# Shaping a nanobody against lysozyme

The target is a lysozyme from Pseudomonadota.

Target sequence: MGVGHTGSDVRKGQTITREQSQALLSADLARFEGAVNRLGGKMTQGQFDALVSFAFNLGIGALAKSTLLKKHQAGDYAGAAKEFARWNKAGGKVLAGLVKRRAAEAALYQA

Starting nanobody, numbered sequentially along the chain: QVQLVESGGGLVQPGGSLRLSCAASGFRLLYLVSTWVRQAPGKGPEWIADIRLHITTNRDDSTKGRFTISRDNAKNTLYLQMTSLKPEDTALYYCTAKPPPGYPGGRDIEYRGPGTQVTVSS

Here is the predicted structure of the unmutated complex.
């Protein structure tokens, strides 16, 4: 798992409230949106949403180092769209849910 | 402040249709797993369907084929299109949103609206 924000493993905090957990998620979403804005430059709404979804699921670091982002930054949007499919594993195993999520993100990116 | 607010419920005759709405503020639903849930008096919650990005999953066999979940990203609003309504569909319908599987600590995070009542009766 290559997420950009660990939340310090909220479950291990034991005393964190529902409100604190929701605040952490809200902060993470804002942080991912900010990072994608900085990394992606001018984007369509679909491109922005897909990249934020990718970063939220896999981490901003994974996005930042990805061939996906390199192609996006170079204006190769068709190539970038194809790169989503490469990110379909958790714990070394291809997961059907991630395959579906990446396909949905690629479609959103091209919308 | 994060809020989910449902609307569109009401009294409808058997065989009728309704479209429920769940308007979200404070975060974008697109990034989350959004779910419609219903609860009839004296019963436990029934998870009807969820949507994440553009992927939908029907979780309740009794509504499969009759109820369709969707989302309008521009309005940040989740929908449940209900058709062929039956008296047994009478319940409080509410939406939830939570981070996708794999987000650290995510299983402890869930937003829920107050719900909208659907009553199917002659």
């Amino acid at each position: 798992m290559g997420v950009g924000h660990t939340g310090s493993d909220v479950r291990k905090g034991q005393t964190i409230t529902r409100e604190q957990s929701q605040a952490l998620l809200s902060a993470d979403l804002a942080r991912f949106e900010g990072a994608v804005n900085r990394l992606g430059g001018k984007m369509t709404q679909g491109q922005f949403d897909a990249l934020v979804s990718f970063a939220f699921n896999l981490g901003i670091g994974a996005l930042a180092k990805s061939t996906l982002l390199k192609k996006h930054q170079a204006g190769d949007y068709a190539g970038a769209a194809k790169e989503f499919a490469r990110w379909n594993k958790a714990g070394g195993k291809v997961l059907a849910g991630l395959v579906k999520r990446r396909a949905a993100e690629a479609a959103l990116y091209q919308a | 402040q994060v809020q989910l607010v449902e609307s569109g419920g009401g009294l409808v005759q058997p065989g009728g249709s309704l479209r429920l709405s769940c308007a979200a503020s404070g975060f974008r639903l697109l990034y989350l797993v959004s779910t419609w849930v219903r609860q009839a008096p004296g019963k436990g919650p029934e998870w009807i369907a969820d949507i994440r990005l553009h992927i939908t999953t029907n979780r309740d066999d009794s509504t499969k084929g009759r109820f369709t979940i969707s989302r309008d990203n521009a309005k940040n609003t989740l929908y449940l299109q209900m058709t062929s309504l039956k008296p047994e569909d009478t319940a409080l319908y509410y939406c939830t949103a939570k981070p996708p599987p794999g987000y650290p600590g995510g299983r402890d995070i869930e937003y829920r609206g107050p719900g909208t009542q659907v009553t199917v009766s002659s």

All structures and binding outcomes here are computed predictions, not measurements.

## CDR1 and the CDR3 prolines

Problem, round 1. Binder Tyr31 lies against target Leu29, Asp49, Val52 and Ser53 and hydrogen-bonds to Glu33 and Asp49. Binder Pro100 touches target Phe56 and Arg101. Would p.Tyr31Phe + p.Pro100Val help or hurt the interaction?

Solution. Hurt, the prediction says, so the starting design remains the reference, the best so far and the basis for the next round. No reliable binding geometry emerges. Losing the hydrogen-bonding hydroxyl, proline's rigidity or both may be responsible.

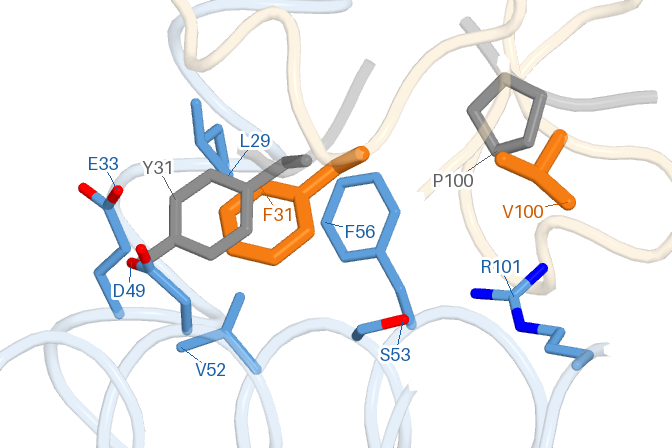
The p.Tyr31Phe + p.Pro100Val changes near target Glu33, Asp49 and Phe56, with old side chains gray, new ones orange and target residues blue. Throughout, dashed lines are the polar contacts of just the one model drawn; a bond that most other predictions lack is treated as absent in the text.

Problem, round 2. Binder Pro99 rests on target Leu25, and binder Gly102 grazes target Met1. Does p.Pro99Ser + p.Gly102Glu bind more tightly than the reference?

Solution. No, less tightly, as modelled. Its placement is too uncertain for contacts to explain why, though replacing proline and glycine could reshape the loop.

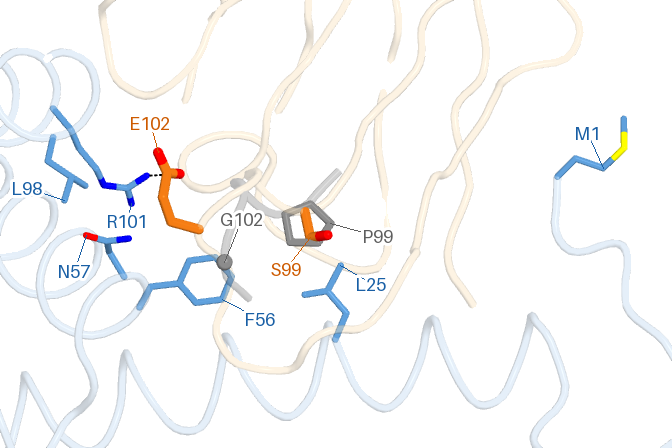
The p.Pro99Ser + p.Gly102Glu changes near target Met1, Leu25 and Phe56.

Problem, round 3. Return to binder Tyr31, bonded to target Glu33 and Asp49, and binder Pro100, against target Phe56 and Arg101. Would p.Tyr31Asn + p.Pro100Met be expected to raise or lower binding?

Solution. Lower it, most likely, again without a dependable pose. Asparagine may be too short to stand in for tyrosine, and methionine may loosen the loop.

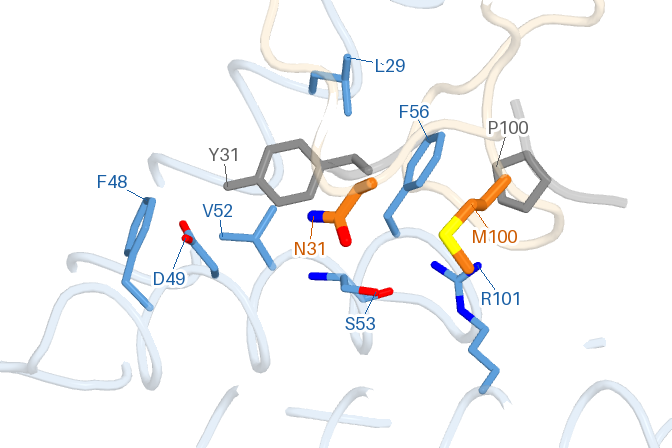
The p.Tyr31Asn + p.Pro100Met variant laid onto the reference pose, near target Asp49, Phe56 and Arg101.

## CDR2, CDR3 and the neighbouring CDR1

Problem, round 4. Binder Arg52 and Pro101 make no lasting contact with the target. Would the binder bind better or worse after p.Arg52Glu + p.Pro101Glu?

Solution. Far better, by prediction, and this becomes the reference. In a shifted pose, binder Glu52 forms a salt bridge with target Arg101, while binder Glu101 touches target Leu95 and bonds through its backbone to target Asn57. Binder Tyr31 loses its bond to target Asp49, but its backbone gains one to target Arg101. Turning charge repulsion into attraction at binder position 52 plausibly helps, although neither change is tested alone.

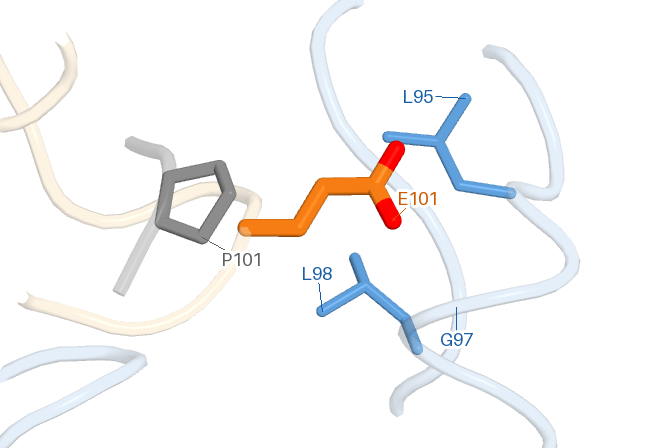
The p.Pro101Glu change near target Leu95, Gly97 and Leu98.

Problem, round 5. Binder Gly105 brushes target Arg11, and binder Glu110 now has no regular partner. Is binding enhanced by p.Gly105Ala + p.Glu110Met?

Solution. No, predicted binding is essentially unaltered, and the reference stays. Binder Ala105 makes no lasting contact, and binder Met110 bonds to target Arg18 through its backbone, suggesting that these side chains matter little.

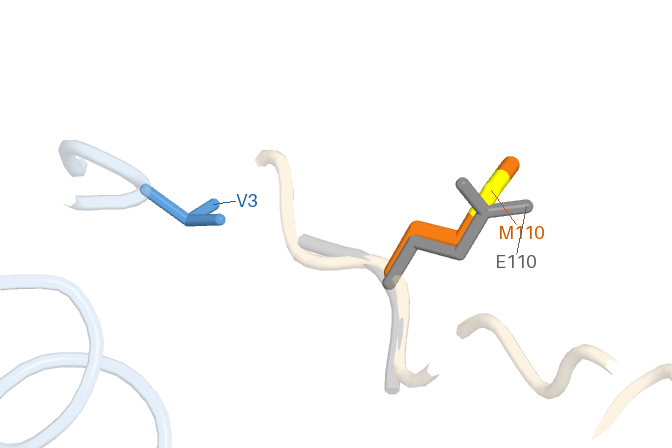
The p.Glu110Met change with target Val3.

Problem, round 6. Binder Glu52 pairs with target Arg101, while binder Asp108 has no consistent contact. Would p.Glu52Arg + p.Asp108Ser help or hurt?

Solution. Hurt, and badly, in the model. The pose shifts, binder Arg52 loses hold of the target, and binder Ser108 only skims target Val10. The lost salt bridge is the likeliest cause.

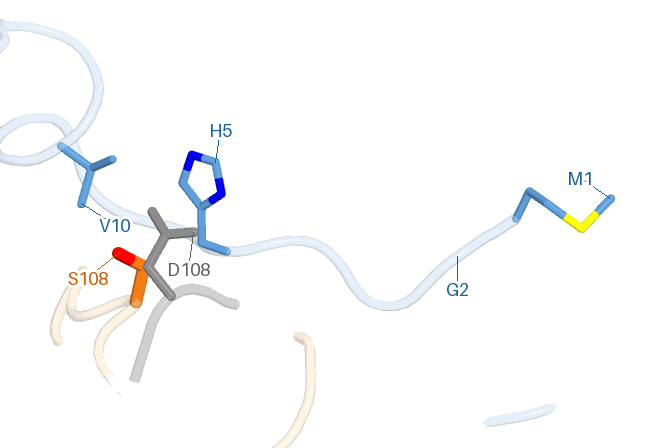
The p.Asp108Ser change near target His5 and Val10.

Problem, round 7. Binder Arg28 forms a salt bridge with target Asp49. Binder Tyr31 nestles among target Leu29, Val52 and Ser53, bonding to Glu33 and Arg101. Does p.Arg28His + p.Tyr31Lys bind more tightly than the reference?

Solution. No, it is predicted to bind far less tightly, and in a different pose. Binder His28 grazes target Gln22, and binder Lys31 moves to target Leu25 and Ser26. Removing both salt bridge and aromatic ring probably unseats CDR1.

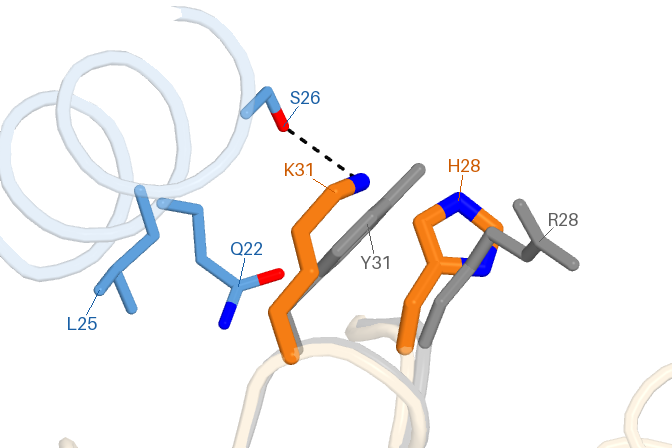
The p.Arg28His + p.Tyr31Lys changes near target Gln22, Leu25 and Ser26, with the old binder laid onto the new pose.

Problem, round 8. Binder Glu52, His54 and Ile109 contact target Arg101, Ala104 and Leu25, respectively. Would p.Glu52Arg + p.His54Asp + p.Ile109Phe be expected to raise or lower binding?

Solution. Lower it sharply, most likely. The pose shifts, and all three new residues scarcely reach those partners. As in round 6, losing the salt bridge is a plausible cause, though the other changes may contribute.

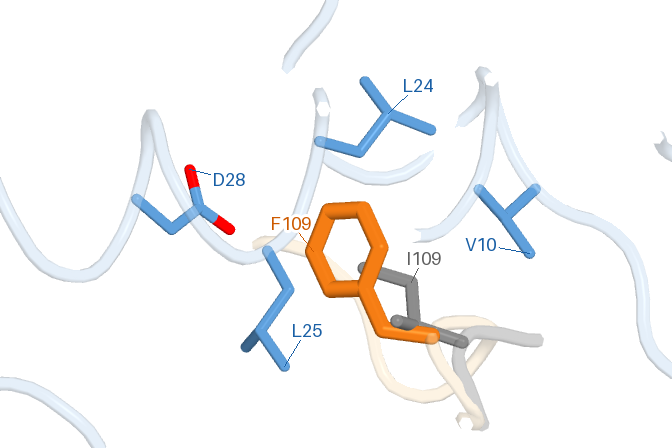
The p.Ile109Phe change near target Leu24, Leu25 and Asp28, with the old binder laid onto the new pose.

## Around target Leu25 and Phe56

Problem, round 9. Binder Tyr103 touches target Leu25 and Phe56 and hydrogen-bonds to Asp28. Binder Ile109 also meets target Leu25. Would binding be better or worse after p.Tyr103Phe + p.Ile109Phe?

Solution. Better, as computed, and both changes enter the reference. Binder Phe103 keeps its packing without the hydrogen bond, and binder Phe109 spreads across target Ser21, Gln22 and Leu25. A shift also brings binder Phe27 and Tyr31 against target Phe56. Broader nonpolar contact seems to outweigh the lost bond.

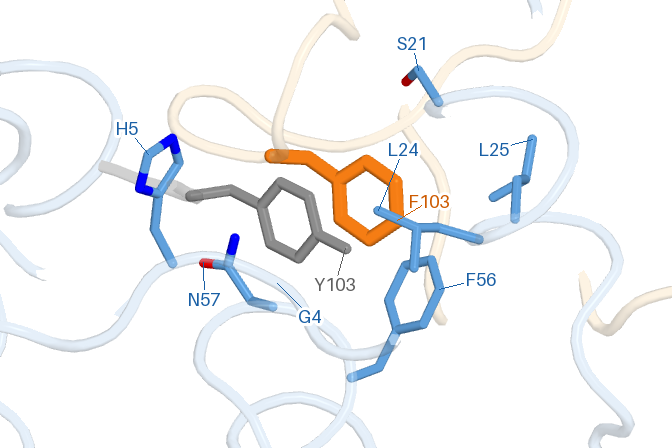
The p.Tyr103Phe change near target Leu25 and Phe56.

Problem, round 10. Binder Phe27 sits against target Leu29 and Phe56, and binder Gly102 skims target Asn57 and Ala90. Is binding enhanced by p.Phe27Trp + p.Gly102Tyr?

Solution. No, predicted binding is diminished. Binder Trp27 adds target Leu25, and binder Tyr102 leans on target Ala90. However, binder Glu101 loses its bond to target Asn57, and binder Phe109 leaves target Ser21. The extra bulk may disturb neighbouring contacts.

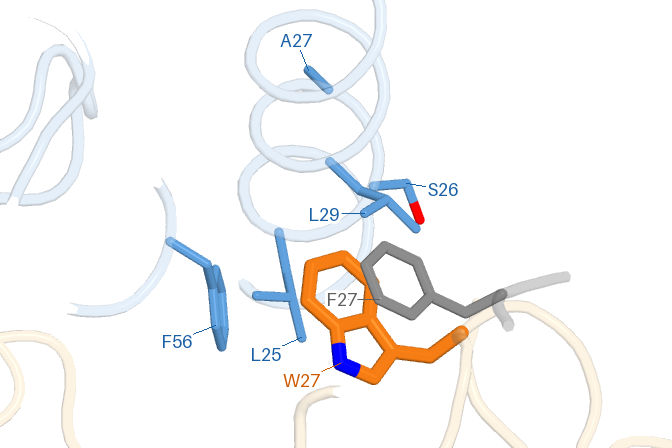
The p.Phe27Trp change near target Leu25, Leu29 and Phe56.

## Around target Asp49 and Asn57

Problem, round 11. Binder Arg28 and Leu30 both engage target Asp49. Binder Glu101 touches target Leu95 and bonds to Asn57 and the Gly97 backbone. Would p.Arg28Tyr + p.Leu30Phe + p.Glu101Arg help or hurt?

Solution. Hurt greatly, by prediction, with no trustworthy pose to inspect. Tyrosine cannot keep the salt bridge to target Asp49, but any of the changes could be responsible.

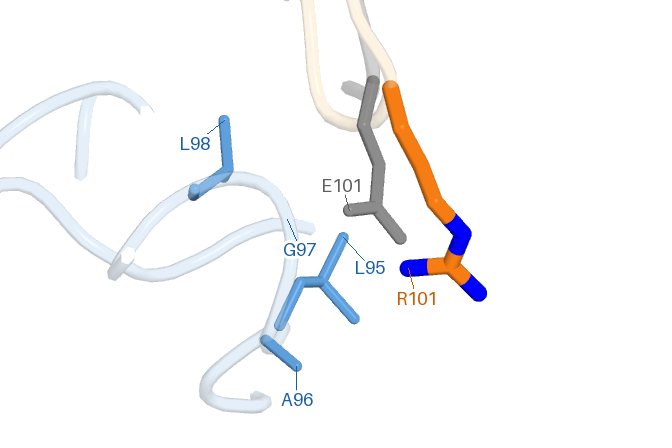
The p.Glu101Arg change laid onto the reference pose, near target Leu95 and Gly97.

Problem, round 12. Binder Glu101 still contacts target Asn57, Leu95 and Gly97, while binder Pro104 hardly reaches target Leu24. Does p.Glu101His + p.Pro104Ser bind more tightly than the reference?

Solution. No, less tightly in the model. As the pose shifts, binder His101 lacks the bond to target Gly97, while binder Ser104 bonds to the backbone of target Phe56 and Asn57 and touches Leu58. These contacts do not readily explain the decline.

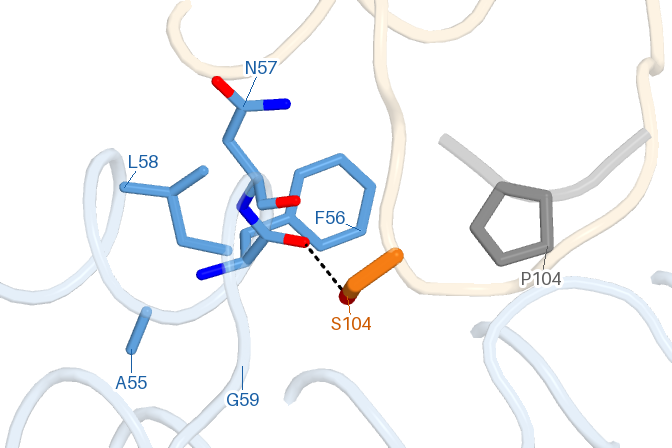
The p.Pro104Ser change near target Phe56, Asn57 and Leu58, with the old binder laid onto the new pose.

Problem, round 13. Binder Leu30 touches target Asp49, and binder Pro100 fits against target Phe56, Asn57 and Arg101. Would p.Leu30Tyr + p.Pro100Asn be expected to raise or lower binding?

Solution. Lower it a great deal, most likely. Binder Tyr30 adds target Leu108, while binder Asn100 leaves target Phe56 and bonds to the Gly97 backbone. Binder Arg28 switches from target Asp49 to Glu33. The shifted pose appears to sacrifice useful nonpolar packing.

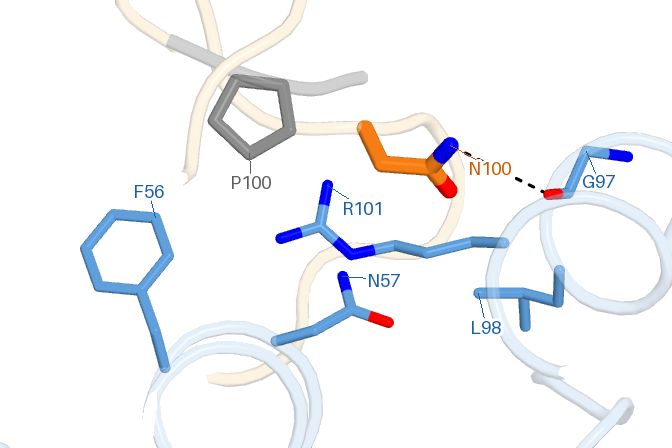
The p.Pro100Asn change near target Phe56, Gly97 and Arg101.

Problem, round 14. Binder Ile55 rests on target Lys100 and Ala104, binder Phe103 covers target Leu25 and Phe56, and binder Gly105 brushes target Ile16. Would binding be better or worse after p.Ile55Asp + p.Phe103Thr + p.Gly105Ala?

Solution. Worse, the prediction suggests. In a shifted pose, binder Asp55 forms a salt bridge with target Lys100, binder Thr103 bonds to target Asn57, and binder Ala105 finds no lasting partner. The polar contacts probably fail to repay the lost hydrophobic burial.

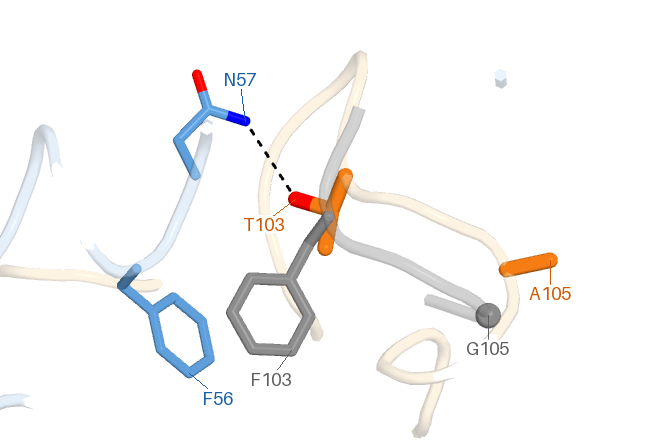
The p.Phe103Thr + p.Gly105Ala changes near target Phe56 and Asn57, with the old binder laid onto the new pose.

Problem, round 15. Consider again binder Glu101, contacting target Asn57, Leu95 and Gly97, and binder Pro104, grazing target Leu24. Is binding enhanced by p.Glu101Ala + p.Pro104Met?

Solution. No, computed binding is essentially unaltered, so the reference stands. Binder Ala101 keeps only its backbone bond to target Asn57. Binder Met104 adds another and lies against target Leu58 and Gly59. Gains and losses may cancel.

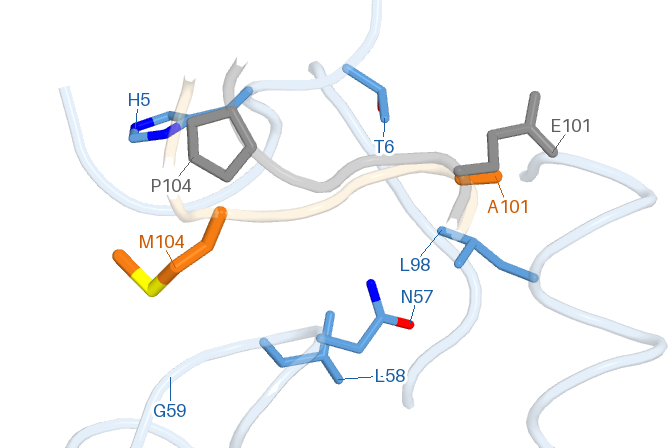
The p.Glu101Ala + p.Pro104Met changes near target Asn57, Leu58 and Gly59, with the old binder laid onto the new pose.

Problem, round 16. Binder Phe103 covers target Leu25 and Phe56, binder Pro104 skims target Leu24, and binder Arg107 has no stable contact. Would p.Phe103Tyr + p.Pro104Gln + p.Arg107Tyr help or hurt?

Solution. Help, as predicted by the model, and this becomes the reference. With the pose shifted, binder Tyr103 stays on target Phe56, and binder Gln104 pairs backbones with target Asn57 and touches Leu58. Binder Tyr107 lies on target Leu24 and Asp28, hydrogen-bonding to Asp28 and the Leu24 and Leu25 backbones. Serine and methionine at binder position 104 make the same backbone pairing without a net gain, so Tyr107 is a plausible, though unproven, contributor.

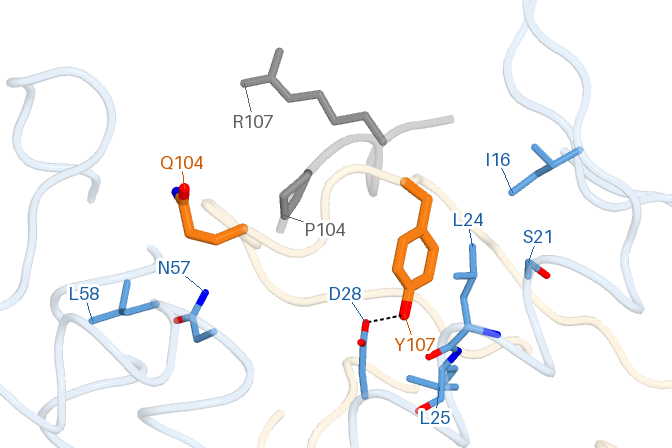
The p.Pro104Gln + p.Arg107Tyr changes near target Leu24, Asp28 and Asn57, with the old binder laid onto the new pose.

## Nonpolar residues of CDR1 and CDR2

Problem, round 17. Binder Leu30 meets target Asp49, and binder Leu53 meets target Ala104 and Glu105. Does p.Leu30Gly + p.Leu53Tyr bind more tightly than the reference?

Solution. No, far less tightly, by prediction. Binder Gly30 loses contact, while binder Tyr53 adds target Ser53, Arg101 and Leu108. The pose shifts, and binder Tyr107 loses its packing against target Asp28. Glycine may loosen CDR1, or the larger ring may displace the binder.

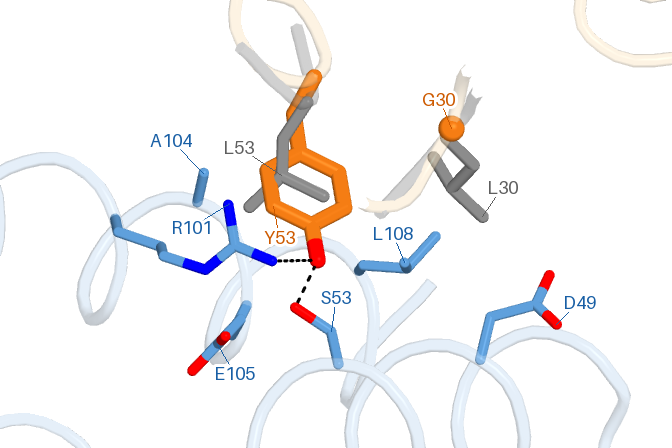
The p.Leu30Gly + p.Leu53Tyr changes near target Asp49, Ser53 and Ala104.

Problem, round 18. Binder Phe27 now rests on target Leu25, and binder Leu30 on target Asp49. Would p.Phe27Leu + p.Leu30Ile be expected to raise or lower binding?

Solution. Lower it steeply, most likely. Binder Leu27 only grazes target Leu29, while binder Ile30 keeps target Asp49 and adds Leu108. Binder Tyr107 loses part of its hold on target Leu24 and Asp28. Side-chain shape seems to matter here, beyond hydrophobicity alone.

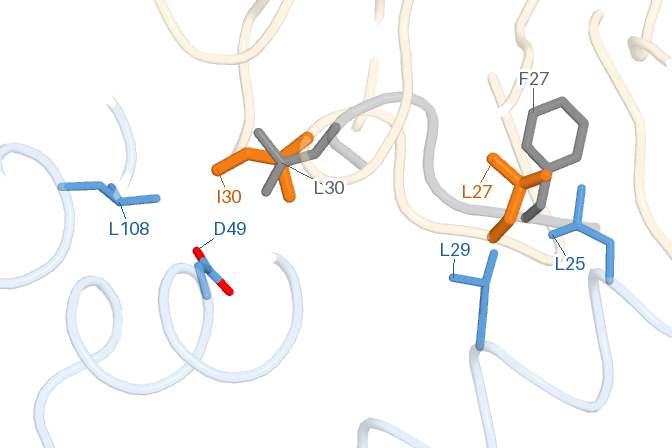
The p.Phe27Leu + p.Leu30Ile changes near target Leu25, Leu29, Asp49 and Leu108.

## The whole interface

The best design comes from round 16 and is predicted to bind far better than the start. It carries p.Arg52Glu + p.Pro101Glu + p.Pro104Gln + p.Arg107Tyr + p.Ile109Phe, with position 103 back at tyrosine.

Final sequence: QVQLVESGGGLVQPGGSLRLSCAASGFRLLYLVSTWVRQAPGKGPEWIADIELHITTNRDDSTKGRFTISRDNAKNTLYLQMTSLKPEDTALYYCTAKPPEGYQGGYDFEYRGPGTQVTVSS

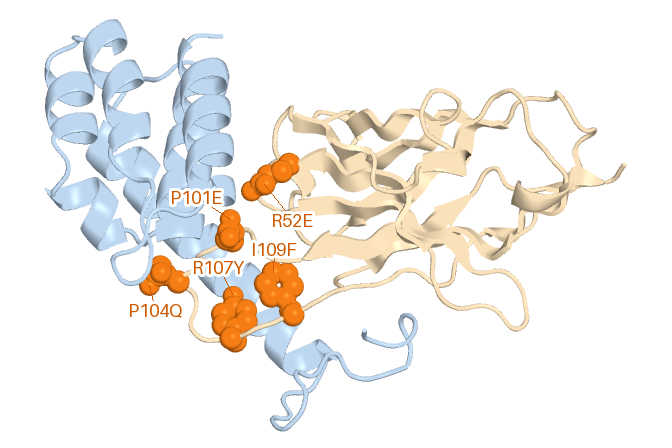
The final complex, with the target pale blue, the binder pale orange and side chains that differ from the start as orange spheres.

The predictions favor complementary charges: binder Glu52 facing target Arg101, and binder Arg28 facing target Asp49. They favor aromatic rings over the target surface formed by Leu24, Leu25 and Phe56, supplied by binder Phe27, Tyr107, Phe109 and either tyrosine or phenylalanine at 103. They also favor keeping binder Tyr31 for its ring and hydroxyl, and binder Leu30, Leu53, Ile55 and Pro100 for their nonpolar fit. Binder positions 101 and 104 bond to target Asn57 through the backbone and appear to allow some variety.

Because the changes come in groups, these preferences are inferences. The predictions argue against arginine at binder position 52, against replacing binder Leu30, Tyr31 or Pro100, and against trading established nonpolar packing for extra polar contacts.